Designing a nanobody against EACC1

A glutamine on a helix of the target lies among several residues of the starting nanobody's CDR3 loop, with a strand edge and acidic loops nearby. The target is effector-associated constant component EACC1 from Amycolatopsis, possibly a single domain of it. All structures and binding outcomes here come from computation, not experiment.

Target sequence: MSDSEPTLELRVHRGGNAVLTERLTRELYAELNEFEDVVMRYAPPAPPGENSKSAVADAVTLWAFLSTAATVTGTVLVQAIKTWAEAKRCTVRLTIGDAEIELPQGLDDAQERVIVKLLEERRS

Starting nanobody: QVQLQESGGGLVQPGGSLRLSCAASGLTDSRYIMGWFRQAPGKEREFVAMIRTSSGTTDYADSVKGRFTISRDNGKNTVYLQMDSLKPEDTAVYYCAASRIRTDTYYDEEIYGSWGQGTQVTVSS

Co-folded model of the target and the binder:
Amino acid sequence: MSDSEPTLELRVHRGGNAVLTERLTRELYAELNEFEDVVMRYAPPAPPGENSKSAVADAVTLWAFLSTAATVTGTVLVQAIKTWAEAKRCTVRLTIGDAEIELPQGLDDAQERVIVKLLEERRS
Amino acid sequence: QVQLQESGGGLVQPGGSLRLSCAASGLTDSRYIMGWFRQAPGKEREFVAMIRTSSGTTDYADSVKGRFTISRDNGKNTVYLQMDSLKPEDTAVYYCAASRIRTDTYYDEEIYGSWGQGTQVTVSS
Repeated sequence: MSDSEPTLELRVHRGGNAVLTERLTRELYAELNEFEDVVMRYAPPAPPGENSKSAVADAVTLWAFLSTAATVTGTVLVQAIKTWAEAKRCTVRLTIGDAEIELPQGLDDAQERVIVKLLEERRS
Repeated sequence: QVQLQESGGGLVQPGGSLRLSCAASGLTDSRYIMGWFRQAPGKEREFVAMIRTSSGTTDYADSVKGRFTISRDNGKNTVYLQMDSLKPEDTAVYYCAASRIRTDTYYDEEIYGSWGQGTQVTVSS
């Protein structure tokens, strides 16, 4: 398995219940894995010493890999994540390279265009 | 939608001071990067200063460090740029910009989704 960086990292946040957060994370994994040419993986655990005191409520990080030949666009993918998060009443933290934003509350139309641009640049 | 409006530009003599303001509306939380950029005639727009509203962290372009100070109004979504010891080279249209993206590449104008219309600063005797 390559050590290449993912196109996109995702973490689900739903306060209060680690079991629910873990379930939602698995649901998001399944939801996004339905897209053609999107490959989903669970990220390796964080290194010791960095969140070593973190509660069980911290969500597992998901990795998404998108090929340049994929029929799914960054706009479609970002909108799907936003819509999913709204429906589940949770927050999804997206990380694209060093850029990070939270959905759905952190994404208006102008900022969405920036995020989609960053995502499309990274997939190539 | 985030809307930004700059004010406070004008004509000032070298060595003088101006304070620019950027009023923001449509910001619903405190997790923003607010930046100032400037564009002199015939030149590309360049980074001047930034502030992270969540932490208060600031940074400045080398050309203005020590002369300009960015600050924020705690009770309102207003960001200020205090410009002291102004030089003719500071003459430009100054723009404020906002981004909900957390990044260390805050000097890159591409990460900013919202921009003001700009305010002219002219430093001339």

Numbering runs sequentially along each chain, not by an antibody scheme, and the glutamine is target Q111. Substitutions are always in the binder. Each round is compared with the working design, the best so far, beginning with the starting nanobody.

Round 1. In CDR3, binder I101 packs against target A99, Q111, V114 and I115, while G113 grazes target A110, Q111 and V114. What do I101T and G113I do together? Prediction: The effect is strongly negative, and the pair is dropped. No reliable binding pose emerges. Lost hydrophobic packing or crowding at the helix could be responsible, but this round cannot separate them.

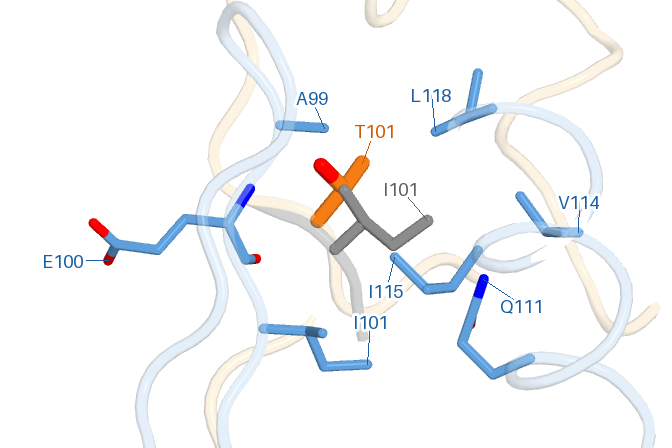
I101T laid onto the earlier pose near target A99, Q111, V114 and I115, with the old side chain gray, the new one orange and target residues blue. Throughout, dashed lines are the polar contacts of just the one model drawn; a bond that most other predictions lack is treated as absent in the text.

Round 2. Binder S30 in CDR1 has no steady contact. R100 in CDR3 hydrogen-bonds to the backbone of target Q105 and G106 and lies against G106 and Q111. How do S30A and R100G fare? Prediction: The modelled interaction gets stronger, and both enter the working design. A30 packs on target Q105, and G100 keeps a backbone hydrogen bond to Q111. Binder Q1 and V2 gain contacts at target D108 and D109, while binder R102 loses its salt bridge to E100. Removing the arginine may let the binder settle differently, though either substitution could contribute.

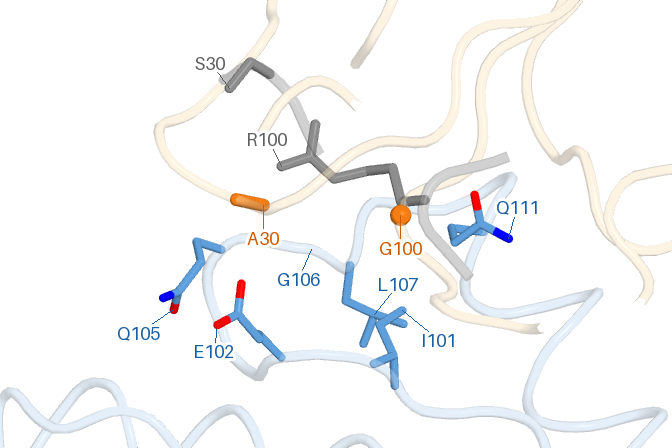
R100G and S30A near target Q105, G106 and Q111.

Round 3. Binder T103 in CDR3 hydrogen-bonds to target D98. What happens with T103I? Prediction: The change is computed to be unfavorable, so threonine stays. Isoleucine packs on target A99 and L118 but cannot replace the hydroxyl's bond. Binder R102 regains its salt bridge, while the new Q1 and V2 contacts vanish. A polar link seems more useful here than added hydrophobic surface.

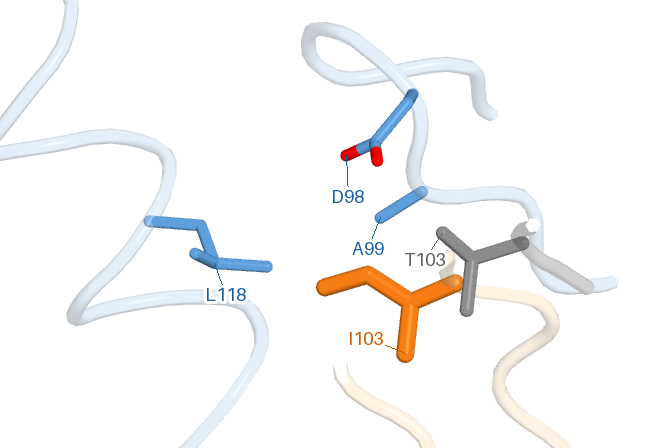
T103I beside target D98, A99 and L118.

Round 4. Binder G113 only brushes target A110, Q111 and V114. What does G113S do? Prediction: Modelled affinity falls, and glycine is kept. Serine packs on A110 and Q111 and hydrogen-bonds to Q111, but binder Q1 and V2 lose their hydrogen bonds to the target. Even a small side chain may push the binder out of position.

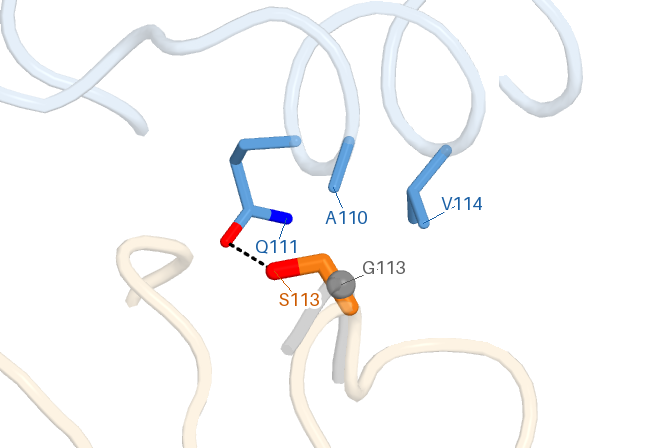
G113S beside target A110, Q111 and V114.

Round 5. Binder R31 in CDR1 sits near the like-charged target R93 and holds E102 through packing, a salt bridge and a backbone hydrogen bond. Binder T103 bonds to target D98. What follows from R31H with T103N? Prediction: The modelled interaction gets much weaker, and neither is kept. H31 has no steady contact, and N103 rests on target D98 and A99 without the hydrogen bond. Either loss may matter, and a restored salt bridge from binder R102 to target E100 does not compensate.

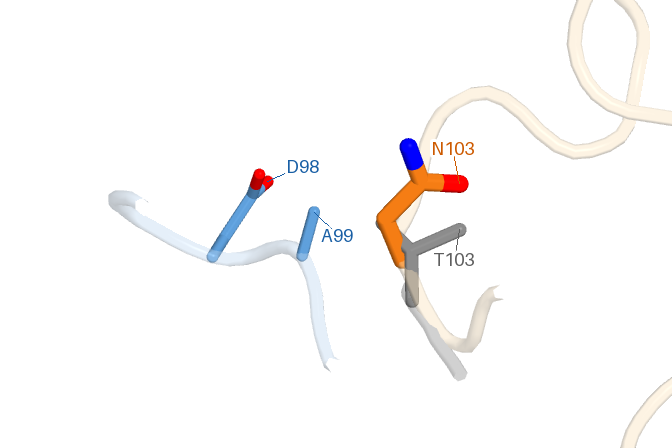
T103N beside target D98 and A99.

Round 6. Binder T105 in CDR3 makes only glancing contact with target D98. What is the effect of T105R? Prediction: It is positive, and R105 joins the working design. The arginine packs on D98 and forms a salt bridge with it, while binder T103 shifts its hydrogen bond to the D98 backbone. A long, positive side chain probably suits this acidic loop because it can reach the carboxylate.

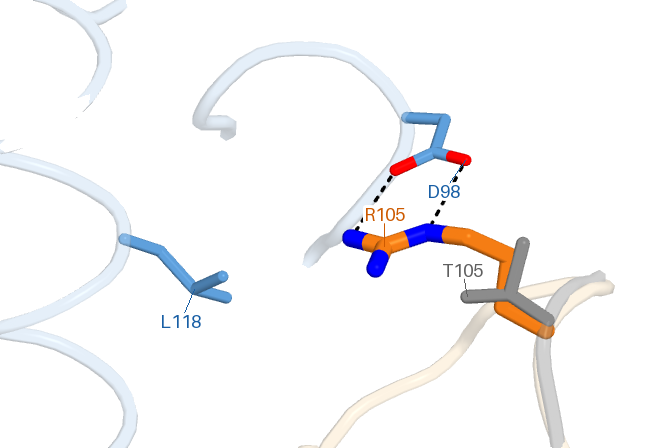
T105R near target D98 and L118.

Round 7. Binder T103 now bonds to the backbone of target D98. How does T103I fare in this setting? Prediction: Computed affinity falls again, and the substitution is discarded. Isoleucine packs on target D98 and A99, and binder I101 loses touch with target I101. The repeated result suggests that the threonine hydroxyl is useful whichever part of D98 it meets.

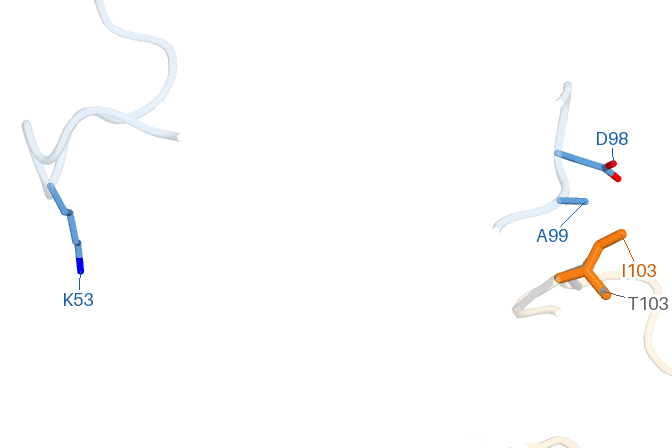
T103I near target K53, D98 and A99.

Round 8. Binder R102 in CDR3 now contacts target E100 only through a backbone-to-backbone hydrogen bond. What does R102T bring? Prediction: The change is computed to be favorable and is carried forward. The backbone bond persists. Binder R31 gains a salt bridge to target E100 and closer contact with E102, though binder I101 slips off V114. Threonine favors extended backbones, which may suit pairing with the target strand, and its smaller size may leave room for R31.

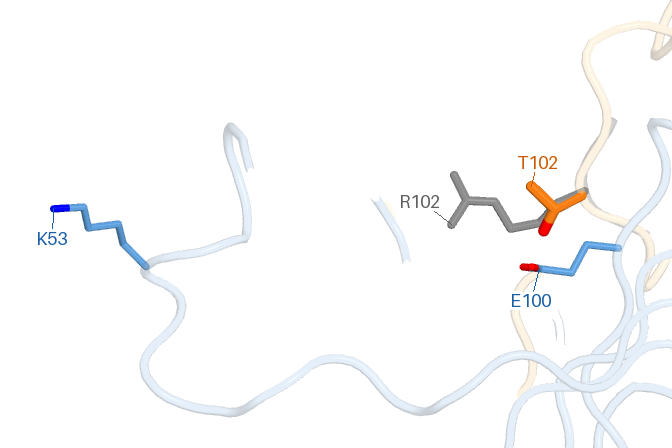
R102T near target K53 and E100.

Round 9. Binder Y32 in CDR1 skims target Q105, and T102 pairs with the backbone of target E100. What comes of Y32F plus T102I? Prediction: The modelled interaction gets weaker, so both are set aside. F32 skims Q105 and G106, and I102 keeps the backbone bond. Binder R31 stops packing on target E102, while binder I101 regains V114. Each substitution removes a hydroxyl, but these small contact shifts do not explain the result.

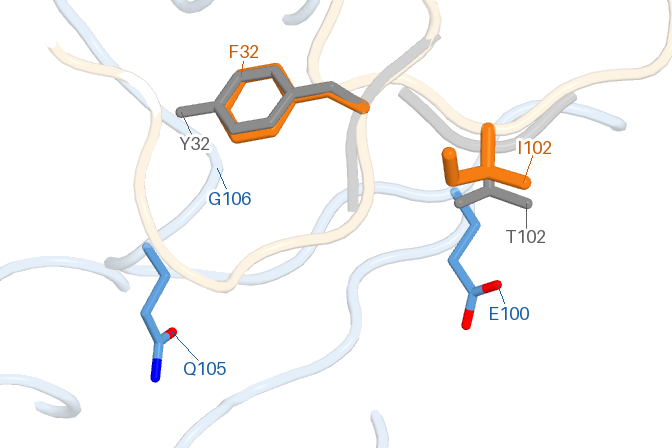
T102I and Y32F near target E100, Q105 and G106.

Round 10. Binder I101 packs between target A99 on the strand and Q111 and I115 on the helix. What does I101S do? Prediction: Expected affinity falls sharply, and isoleucine remains. The variant has no dependable pose. Serine is probably too small and polar for this largely hydrophobic spot.

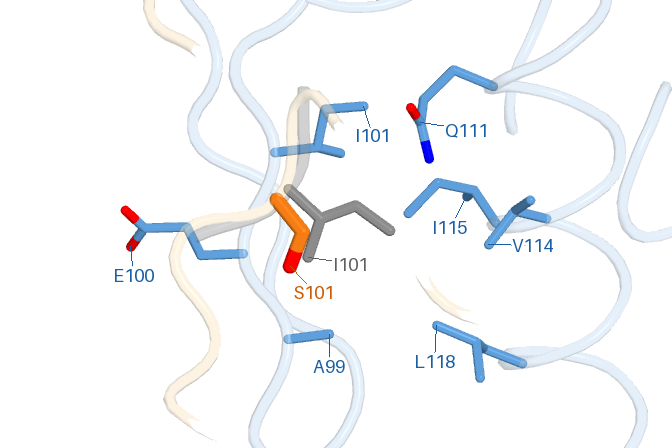
I101S laid onto the earlier pose near target A99, Q111 and I115.

Round 11. Binder I101 still rests on target A99, Q111 and I115. How does the longer side chain of I101K fare? Prediction: The effect is strongly negative, and lysine is rejected. Again no pose can be trusted. Despite its hydrocarbon stem, lysine would likely bring a charge into nonpolar surroundings.

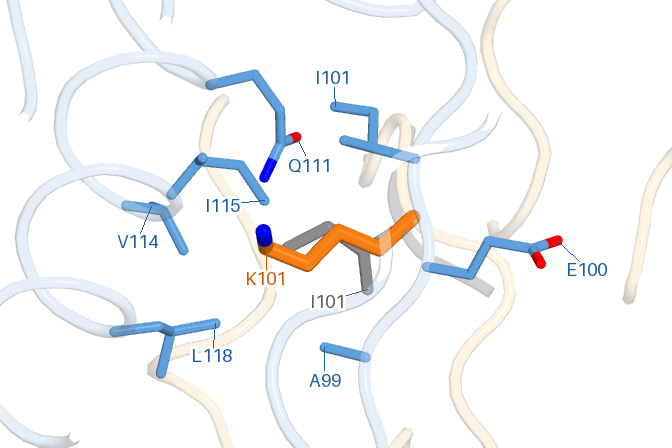
I101K laid onto the earlier pose near target A99, Q111 and I115.

Round 12. What about I101A, at the same contact with target A99, Q111 and I115? Prediction: Modelled affinity falls, though less than with serine or lysine, and the working design stands. Alanine just grazes target E100 and Q111, and binder T103 now packs on A99. Staying nonpolar seems to limit the damage, while isoleucine's bulk is needed to fill the space.

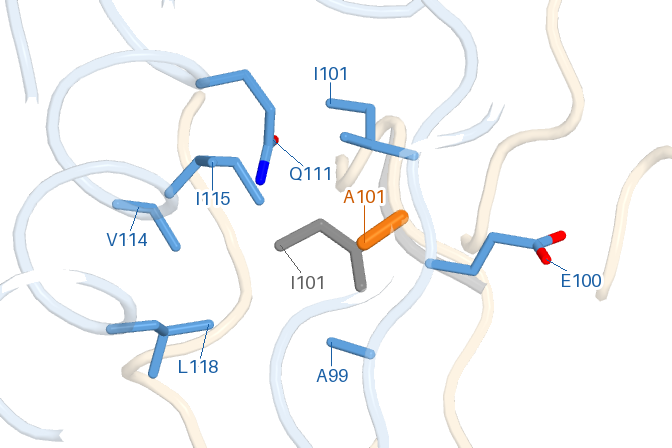
I101A near target A99, E100, Q111 and I115.

Round 13. Binder G100 bonds through its backbone to target Q111. What happens when G100R restores the original residue? Prediction: The reversal is computed to be unfavorable, and glycine stays. Arginine packs on target I101, G106 and Q111 and bonds to the backbone of E102 and Q105. However, binder Q1 loses target D109, and binder T28 loses its hydrogen bond to Q105. The bulk probably displaces other parts of the binder, which suggests glycine contributed to the gain in round 2.

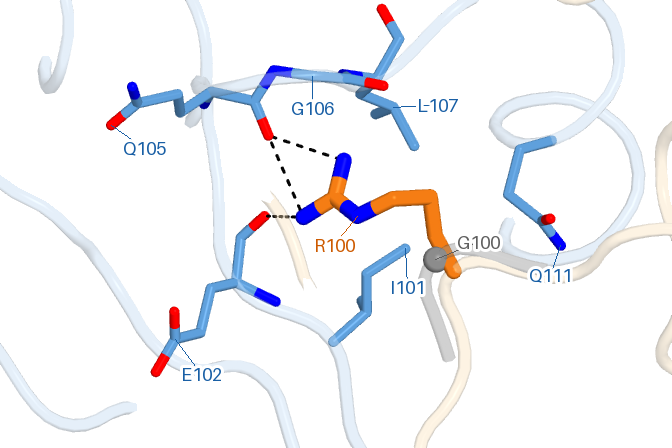
G100R among target I101, E102, Q105, G106 and Q111.

Round 14. Binder R31 forms salt bridges with target E100 and E102, close to R93. What does R31K change? Prediction: Expected affinity is essentially unchanged, and arginine is retained. Lysine makes only light contact with E102, so those salt bridges appear dispensable. A positive charge near the glutamates may be enough.

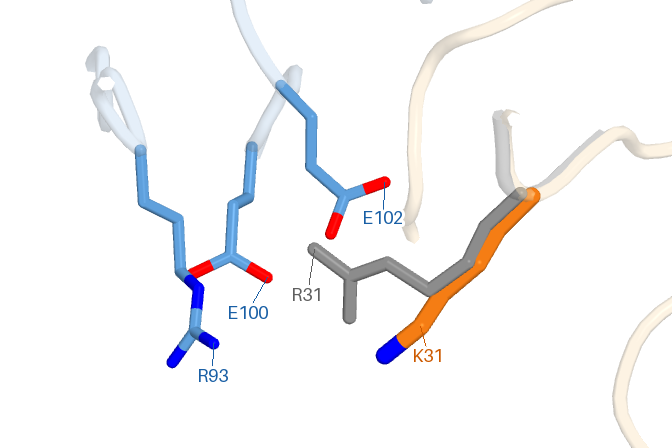
R31K near target R93, E100 and E102.

Round 15. Binder D29 in CDR1 lightly touches target Q105. What is the result of D29H? Prediction: The modelled interaction gets far weaker, and aspartate is kept. Histidine packs on target Q105 and G106, and binder I101 regains V114, but binder Q1 loses D108 and D109. The ring may shift CDR1 and the neighboring N-terminus, though the contacts hardly account for so large a drop.

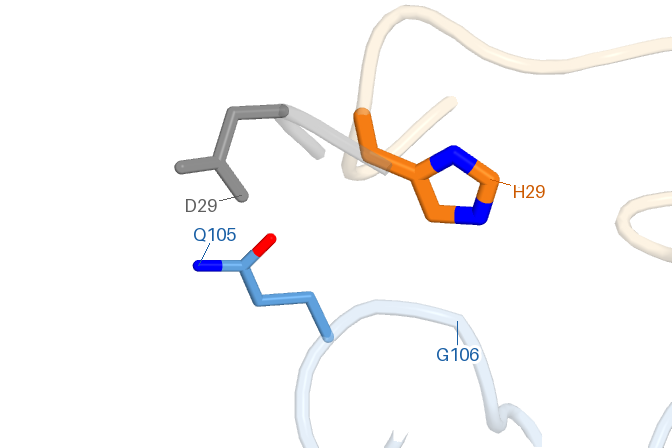
D29H beside target Q105 and G106.

Round 16. Binder G113 now makes a backbone hydrogen bond to target Q111. How does G113R fare? Prediction: It is computed to be highly unfavorable and is not adopted. No convincing pose is found. Together with the serine result, this suggests the binder's backbone lies too close to the helix to accommodate a side chain.

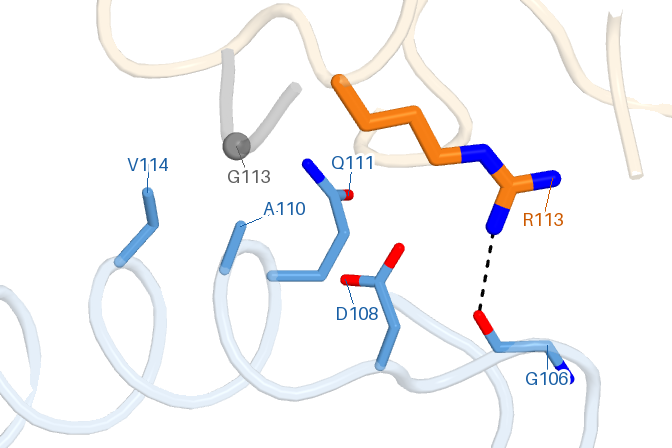
G113R laid near target D108, A110, Q111 and V114.

Round 17. Binder E110 in CDR3 began with a salt bridge to target K117 but now only grazes V114 and K117. What does E110Q do? Prediction: The effect is neutral, and the working design is left alone. Glutamine makes the same faint contacts, so the charge seems to matter little in this pose.

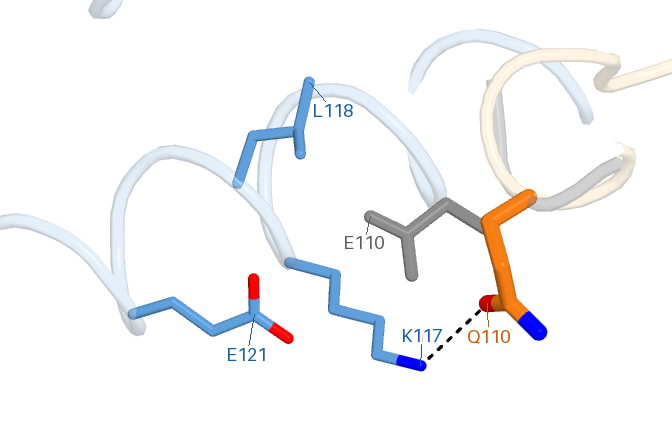
E110Q near target K117, L118 and E121.

Round 18. In CDR3, binder S99 hydrogen-bonds to target Q111, and S114 brushes target D108 and A110. What do S99L and S114G do together? Prediction: Computed affinity falls steeply, and both serines stay. The variant lacks a reliable pose. Leucine cannot make the hydroxyl's bond and may crowd Q111, while glycine may loosen the loop, but neither is tested alone.

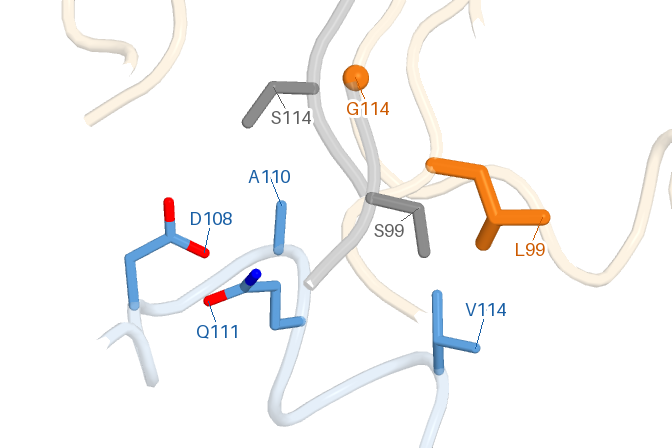
S99L and S114G near target D108, A110, Q111 and V114.

The best design overall is the one from round 8, carrying S30A, R100G, R102T and T105R. Its interface is modelled with confidence, and it is predicted to bind far better than the starting nanobody.

Final sequence: QVQLQESGGGLVQPGGSLRLSCAASGLTDARYIMGWFRQAPGKEREFVAMIRTSSGTTDYADSVKGRFTISRDNGKNTVYLQMDSLKPEDTAVYYCAASGITTDRYYDEEIYGSWGQGTQVTVSS

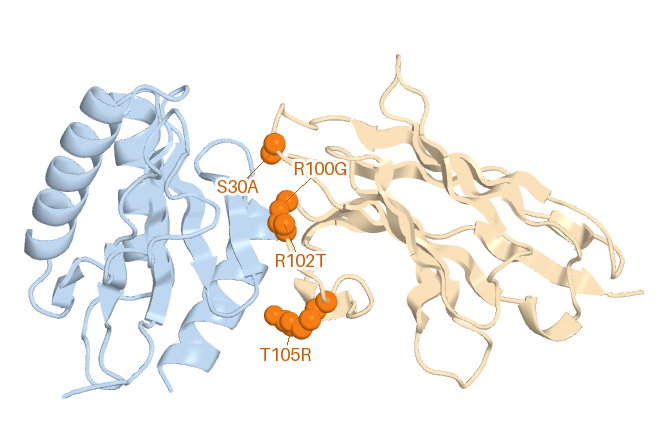
The final complex, with the target pale blue, the binder pale orange and the side chains that differ from the start as orange spheres.

What does this target want from a binder? The predictions favor a close fit around target Q111, which hydrogen-bonds to the binder's S99 and to the backbone of G100, I111 and G113. They favor glycine at binder positions 100 and 113, and a bulky hydrophobic residue, here isoleucine, at 101 against target A99 and I115.

Along the target's acidic strand and loop, they favor threonine at binder 102 for backbone pairing with E100, threonine at 103 to bond with D98, and arginine at 105 for a salt bridge to D98. Arginine or lysine serves at binder 31, and the charge at 110 matters little.

The predictions argue against small, polar or charged residues at binder 101, isoleucine at 103, histidine at 29 and added bulk at 100 or 113. New local contacts often come with weaker predicted binding when the binder's N-terminus loses its hold on target D108 or D109.